Student: The target is small ribosomal subunit protein uS11c: MKSIHRINNALLYIQSTFNNTLITVTDFQGKALYWSSSGVNGFKGSKKNTPFAAQITAEKIALKSLQRGINYVELLINGPGSNRDIVINTLQLKGLNIILIKDVTSLPHNGCRPPKKRRI

The starting minibinder is: QEKEYREKLRLRYRRFAEKLQKALDKYEERFEKDEEEIKEEKEDEEEKKKKKKKVYKKMEEEIDEFFEENEEEFREFIQFLRNNQ

Predicted starting complex, target first:
């Protein structure tokens, strides 16, 4: 038995909030392989939710992915659109091929009013 | 009913996204406090750099542990997001 690795593809789960950008790379079964965030890249407080922090986080993820031989990615994006565009553009500029983009921000079925963060 | 089941599932996974964010915020906030304490110390810059690197590594380890402890739930969460339209 020679090979059990066939990964050229991965999923990037991107979660943006008011406070942070988190990118988690998973296989297609959902196993987390590695991750990065604005905070782990040295941004603090309000600077964690800036376009630049999102760009740096995406750059780190793209570099790690390419080093591992991952060239094709599907994106699952949960969060604001402005950081979404910067993350997408940065991943493409660094050399990843984005084969699918899915915005999962609007998960609630009944969306007449925006969901509130009521879980504490 | 099937609609009610799907709504419960969506709420469960939205709650997981909140759990993930709360864990990340908690660990990074603690890291920021620890780093600020290092800045206030009277040690030289090389020793401060060593302490800062150790704090950073500890934060990464704690977030890695979150993913390990929640591996099945995160996997189900990702599969739901990928397959749900």
């Amino acid at each position: 038995m020679k090979s059990i690795h066939r990964i050229n593809n991965a999923l990037l789960y991107i979660q943006s909030t008011f406070n942070n950008t988190l990118i988690t790379v998973t296989d297609f079964q959902g196993k987390a392989l590695y991750w990065s965030s604005s905070g782990v890249n040295g941004f603090k407080g309000s600077k964690k939710n800036t376009p630049f922090a999102a760009q740096i986080t995406a750059e780190k993820i793209a570099l790690k992915s390419l080093q591992r031989g991952i060239n094709y990615v599907e994106l699952l994006i949960n969060g604001p659109g402005s950081n979404r565009d910067i993350v997408i553009n940065t991943l493409q500029l660094k050399g990843l091929n984005i084969i699918l983009i899915k915005d999962v921000t609007s998960l609630p079925h009944n969306g007449c009013r925006p969901p509130k963060k009521r879980r504490i | 009913q099937e609609k009610e089941y799907r709504e419960k599932l969506r709420l469960r996974y939205r709650r997981f996204a909140e759990k993930l964010q709360k864990a990340l915020d908690k660990y990074e906030e603690r890291f920021e406090k620890d780093e600020e304490e290092i800045k206030e110390e009277k040690e030289d810059e090389e020793e401060k750099k060593k302490k800062k690197k150790k704090v950073y590594k500890k934060m990464e380890e704690e977030i890695d542990e979150f993913f390990e402890e929640n591996e099945e739930e995160f996997r189900e969460f990702i599969q739901f997001l990928r397959n749900n339209q």

All structures and binding outcomes here are computational predictions, not measurements.

If we introduce Q79->L, should we expect the binder to improve?

Tutor: No, expect no meaningful change. On the binder's second helix, Q79 touches the target's Q29 and hydrogen bonds to its backbone. Leucine keeps only the touch, so that bond seems dispensable. The starting design remains the reference.

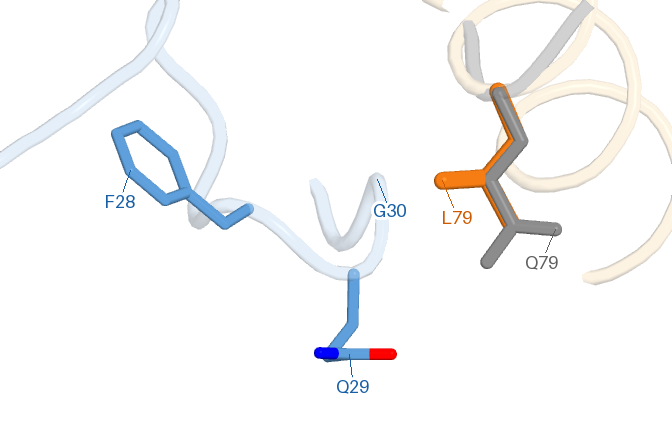
Q79->L near the target's F28, Q29 and G30, with the old side chain gray, the new one orange and target residues blue. These views use one predicted model apiece and draw its polar contacts as dashes; some don't hold up in repeat predictions, and the text doesn't count them.

Student: Judge the L20->S variant: does binding drop?

Tutor: Yes, it is predicted to drop. L20, on the first helix, rests against the target's L22, whereas serine only grazes the target's Q15. A small polar side chain probably cannot replace that hydrophobic pairing.

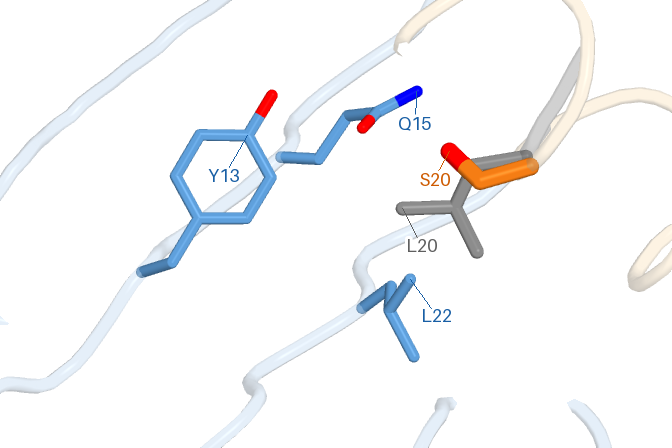
L20->S with the target's Y13, Q15 and L22.

Student: Should A17->D together with L24->Q be avoided?

Tutor: Yes, predicted binding falls sharply. On the first helix, position 17 trades a backbone hydrogen bond to the target's Q15 for bonds to Y13 and N78. Glutamine at 24 keeps the target's L22, leaves S37 and bonds to T24. The binder's L20 and Q21 also lose their original partners. The new polar contacts apparently don't compensate, though neither substitution can be blamed alone.

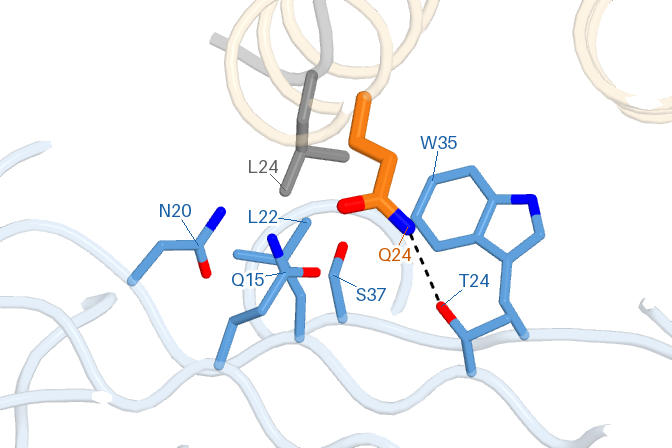
L24->Q with the target's L22, T24, S37 and their neighbors.

Student: Hypothetically, would L11->I make this binder worse or better?

Tutor: Neither, by the prediction. Both side chains lack a steady target contact at this first-helix position, which likely explains the tolerance.

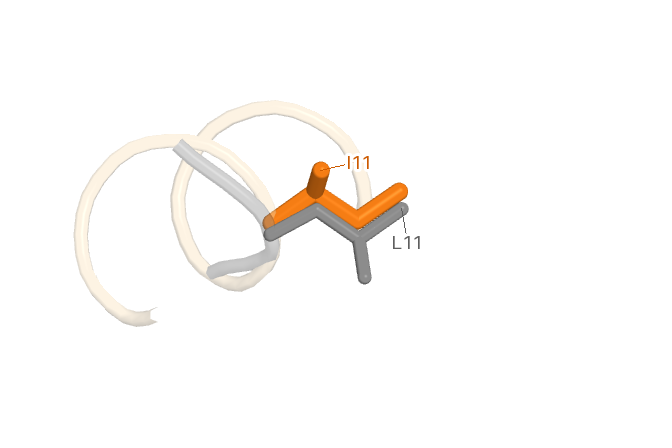
L11->I, with no target residue close enough to show.

Student: If we introduce E28->M and Q79->L, should we expect improvement?

Tutor: No, expect a steep decline. E28, on the first helix, hydrogen bonds to the target's N20 and S37, forms a salt bridge with K48 and touches G39. Methionine retains only G39. Q79->L again loses its backbone bond, but it is neutral alone, which points to the missing glutamate.

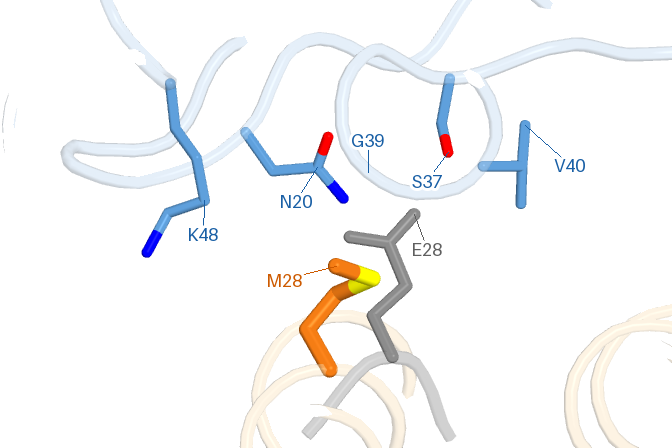
E28->M with the target's N20, S37, G39 and K48.

Student: Judge Q85->S: does binding drop?

Tutor: No, predicted binding holds steady. At the binder's tail, serine sits closer to the target's K102 than glutamine does, while the binder's L81 loses its backbone hydrogen bond to that lysine. The changes may offset each other, or both may matter little.

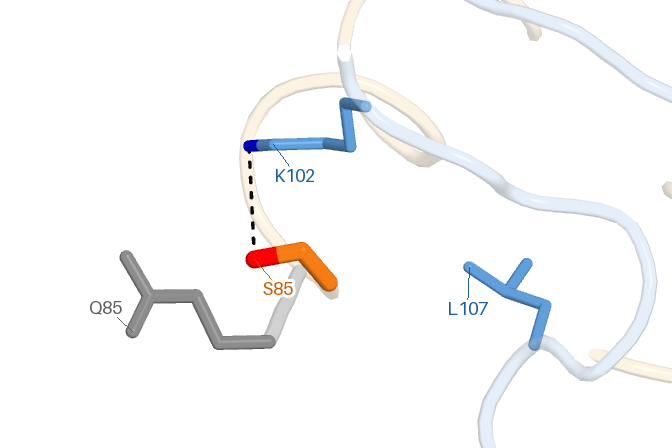
Q85->S with the target's K102 and L107.

Student: Should Q79->T be avoided?

Tutor: Not necessarily; it's predicted to be neutral. Threonine loses the backbone bond and hardly reaches the target's Q29, while the binder's E36 gains a salt bridge to the target's K44. As with leucine, position 79 looks permissive.

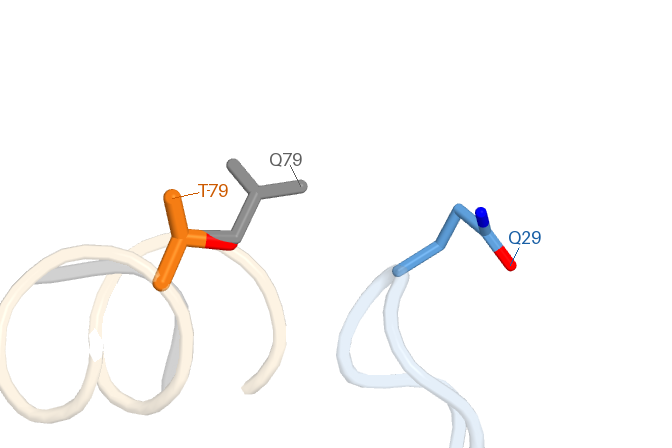
Q79->T beside the target's Q29.

Student: Would E35->Q with L81->A make binding worse or better?

Tutor: Worse, in the prediction. Removing the charge at first-helix position 35 ends a salt bridge with the target's K44. Near the second helix's end, L81 lies against the target's Y13, V104 and L107 and bonds through its backbone to K102; alanine keeps only V104. Either loss could be responsible.

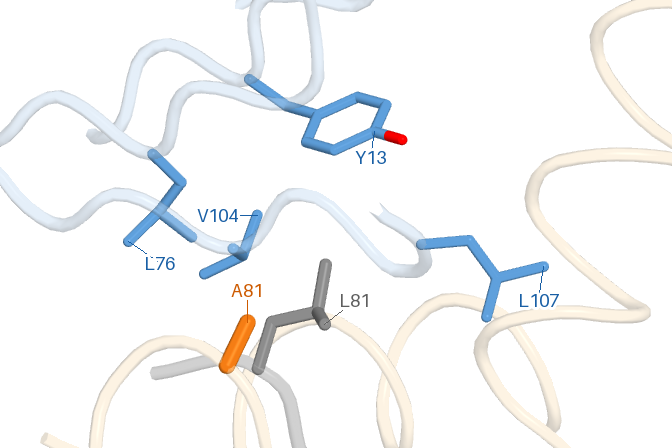
L81->A with the target's Y13, L76, V104 and L107.

Student: If we introduce Y56->L, should we expect improvement?

Tutor: Yes, improvement is expected, and this variant becomes the reference. Both residues meet the target's V40 from the second helix, so the contacts don't explain the gain. A compact aliphatic side chain may simply suit the site better.

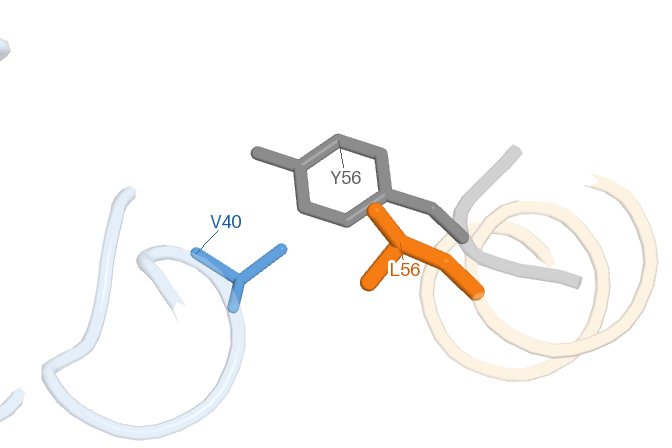
Y56->L beside the target's V40.

Student: Judge R15->Y with I63->A: does binding drop?

Tutor: Yes, predicted binding drops. Position 15, on the first helix, has no steady target contact either way. Position 63, on the second, still meets the target's W35, but alanine offers the ring less hydrophobic surface. That is a plausible cause, though the pair doesn't isolate it.

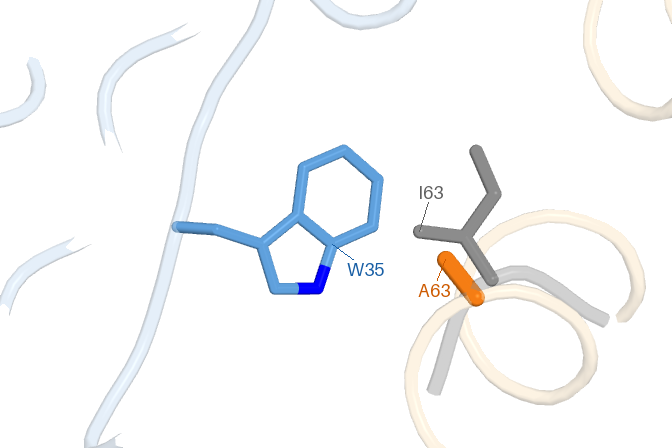
I63->A beside the target's W35.

Student: Should M59->H be avoided?

Tutor: Yes, binding is predicted to weaken. M59, on the second helix, nestles against the target's V40. Histidine only brushes it, and the binder's E60 loses V40 too. Despite new contacts near the binder's tail, a rigid polar ring seems a poor replacement for flexible, nonpolar methionine.

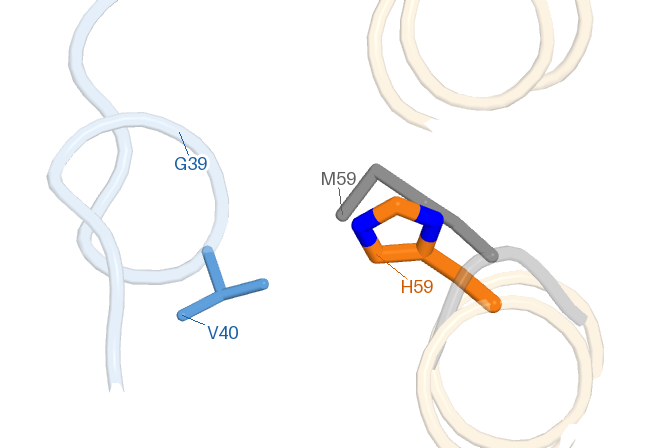
M59->H with the target's G39 and V40.

Student: Hypothetically, would Q21->M make binding worse or better?

Tutor: Better, by the prediction, so it joins Y56->L in the reference. Q21, on the first helix, hydrogen bonds to the target's Q15 and touches T17. Methionine gives up the bond but spreads across Q15, T17, N20 and L22, and the binder's D25 gains a hydrogen bond to N20. The broader fit probably outweighs the loss.

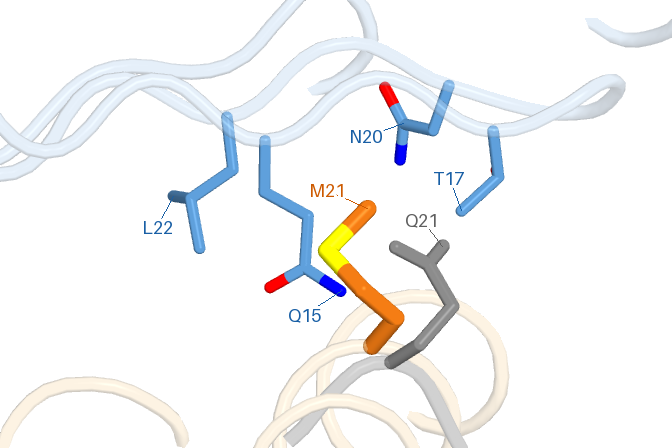
Q21->M with the target's Q15, T17, N20 and L22.

Student: If we introduce R82->L, should we expect improvement?

Tutor: No, expect about the same binding. At the second helix's end, leucine loses arginine's salt bridge to the target's E74 and its contact with F28. It keeps the target's L11 and the backbone bond to K102, and adds L76. Hydrophobic contact may make up for the charge pair. R82 stays.

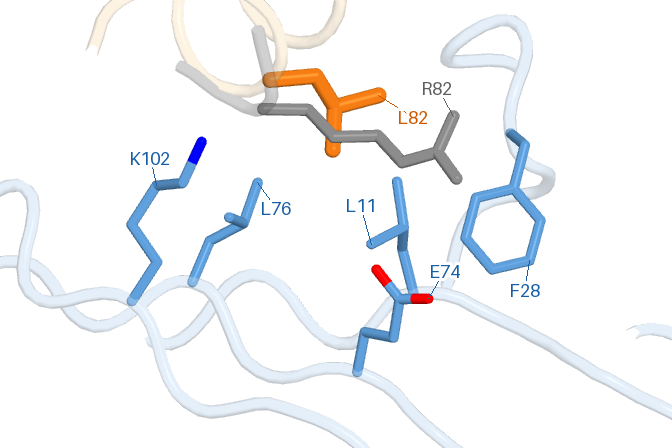
R82->L with the target's L11, F28, E74, L76 and K102.

Student: Judge E60->I with F77->M: does binding drop?

Tutor: No, predicted binding climbs, and both enter the reference. These second-helix positions keep their target partners: W35 and V40 for 60, Y13 for 77. The binder's F74 also gains the target's Y13, and its R14 gains S106. Isoleucine plausibly suits nonpolar neighbors better than glutamate does, but the credit can't be divided.

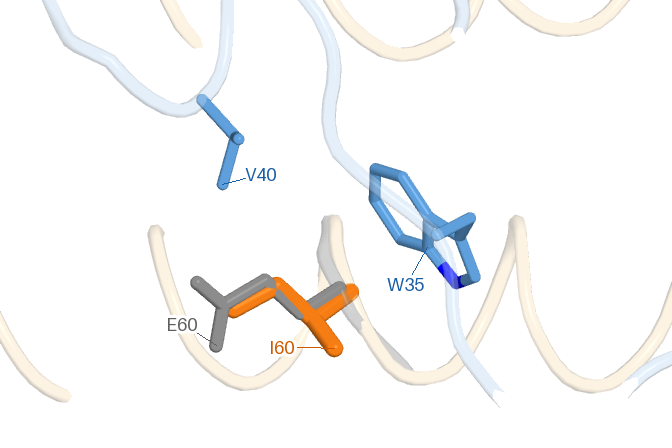
E60->I with the target's W35 and V40.

Student: Should L24->H be avoided?

Tutor: Yes, predicted binding drops. L24 now touches the target's N20, L22 and S37. Histidine keeps L22 but exchanges the others for W35, and the binder's D25 loses its bond to N20. Leucine's shape and nonpolar character seem to fit better, consistent with the earlier variant carrying glutamine here.

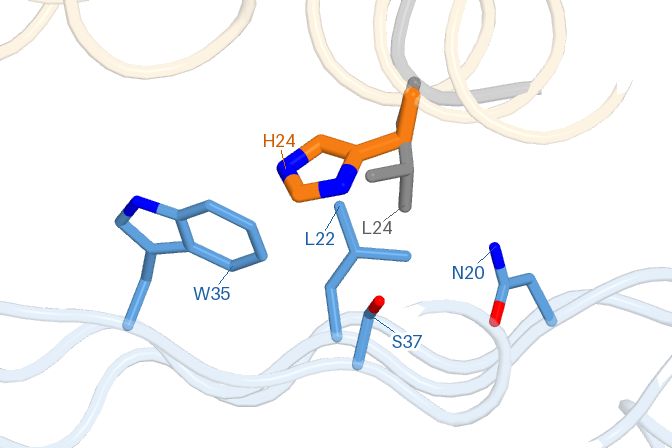
L24->H with the target's N20, L22, W35 and S37.

Student: Would E28->V with L81->A make binding worse or better?

Tutor: Much worse, the prediction says. Valine keeps the target's G39 but cannot hydrogen bond to N20 and S37 or pair with K48. Alanine at 81 keeps the target's V104 while losing Y13 and the backbone bond to K102. The result echoes the variant with methionine at 28, though both substitutions may contribute.

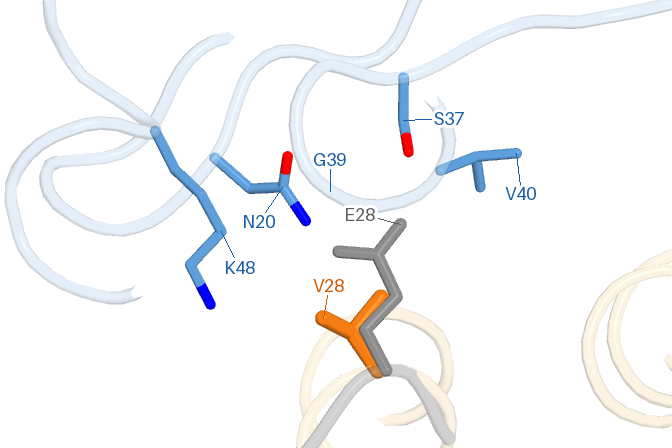
E28->V with the target's N20, S37, G39 and K48.

Student: If we introduce E35->D, should we expect improvement?

Tutor: No, expect no meaningful change. Aspartate is shorter but still forms the salt bridge with the target's K44, so either acid seems to serve. The reference keeps E35.

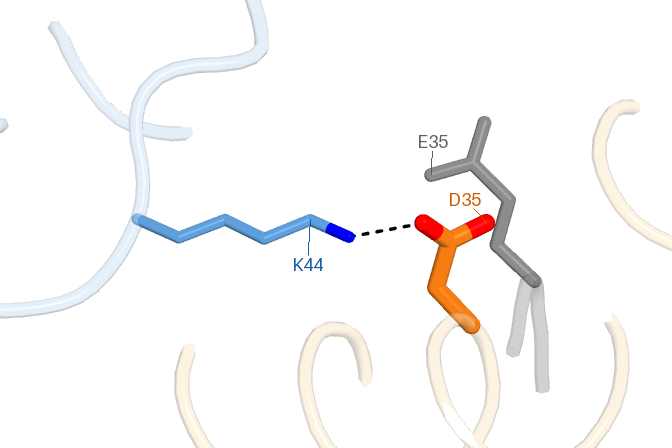
E35->D beside the target's K44.

Student: Judge E28->L: does binding drop?

Tutor: Yes, predicted binding drops steeply. Leucine touches the target's G39 but loses the polar links to N20, S37 and K48. The binder's D25 also loses the target's N20, and its L81 loses Y13. This lone substitution shows how much the prediction depends on E28, probably because its carboxylate can both accept hydrogen bonds and pair with lysine.

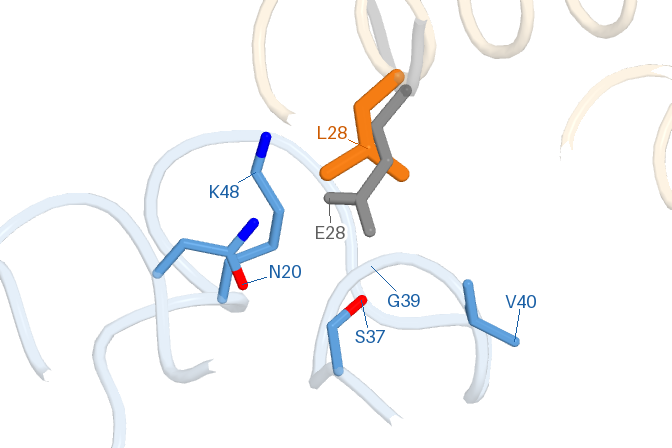
E28->L with the target's N20, S37, G39 and K48.

Student: Which design is best overall?

Tutor: The one carrying Q21->M, Y56->L, E60->I and F77->M. It is predicted to bind far better than the start, with a confidently modelled interface.

Its sequence is: QEKEYREKLRLRYRRFAEKLMKALDKYEERFEKDEEEIKEEKEDEEEKKKKKKKVLKKMIEEIDEFFEENEEEFREMIQFLRNNQ

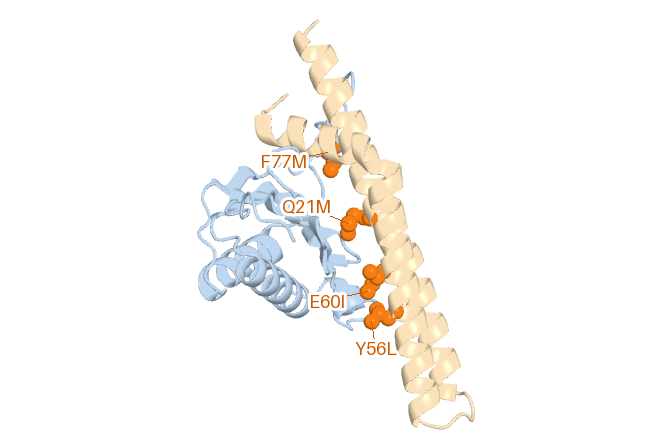
The final complex, with the target pale blue, the binder pale orange and side chains that differ from the start as orange spheres.

Student: What does this target want from a binder?

Tutor: The predictions favor a polar anchor supported by nonpolar side chains. The anchor is the binder's E28, facing the target's N20, S37 and K48. Nearby, the binder's E32 pairs with the target's K48, and either acid at 35 pairs with K44.

On the first helix, they favor leucines at 20 and 24 and methionine at 21, gathered around the target's L22. On the second, they favor leucine at 56 and methionine at 59 on the side facing the target's V40. Isoleucines at 60 and 63 meet the target's W35, and M77 and L81 meet its Y13, though those preferences rest on paired substitutions. The binder's D64, F67, F74 and I78 also line the interface but are untested. Positions 11, 79, 82 and 85 tolerate the replacements tried.

Above all, the predictions argue against a hydrophobic residue at 28. They also disfavor serine at 20 and histidine at 24 or 59 and, less certainly, aspartate at 17, glutamine at 24 or 35, and trimming 63 or 81 to alanine.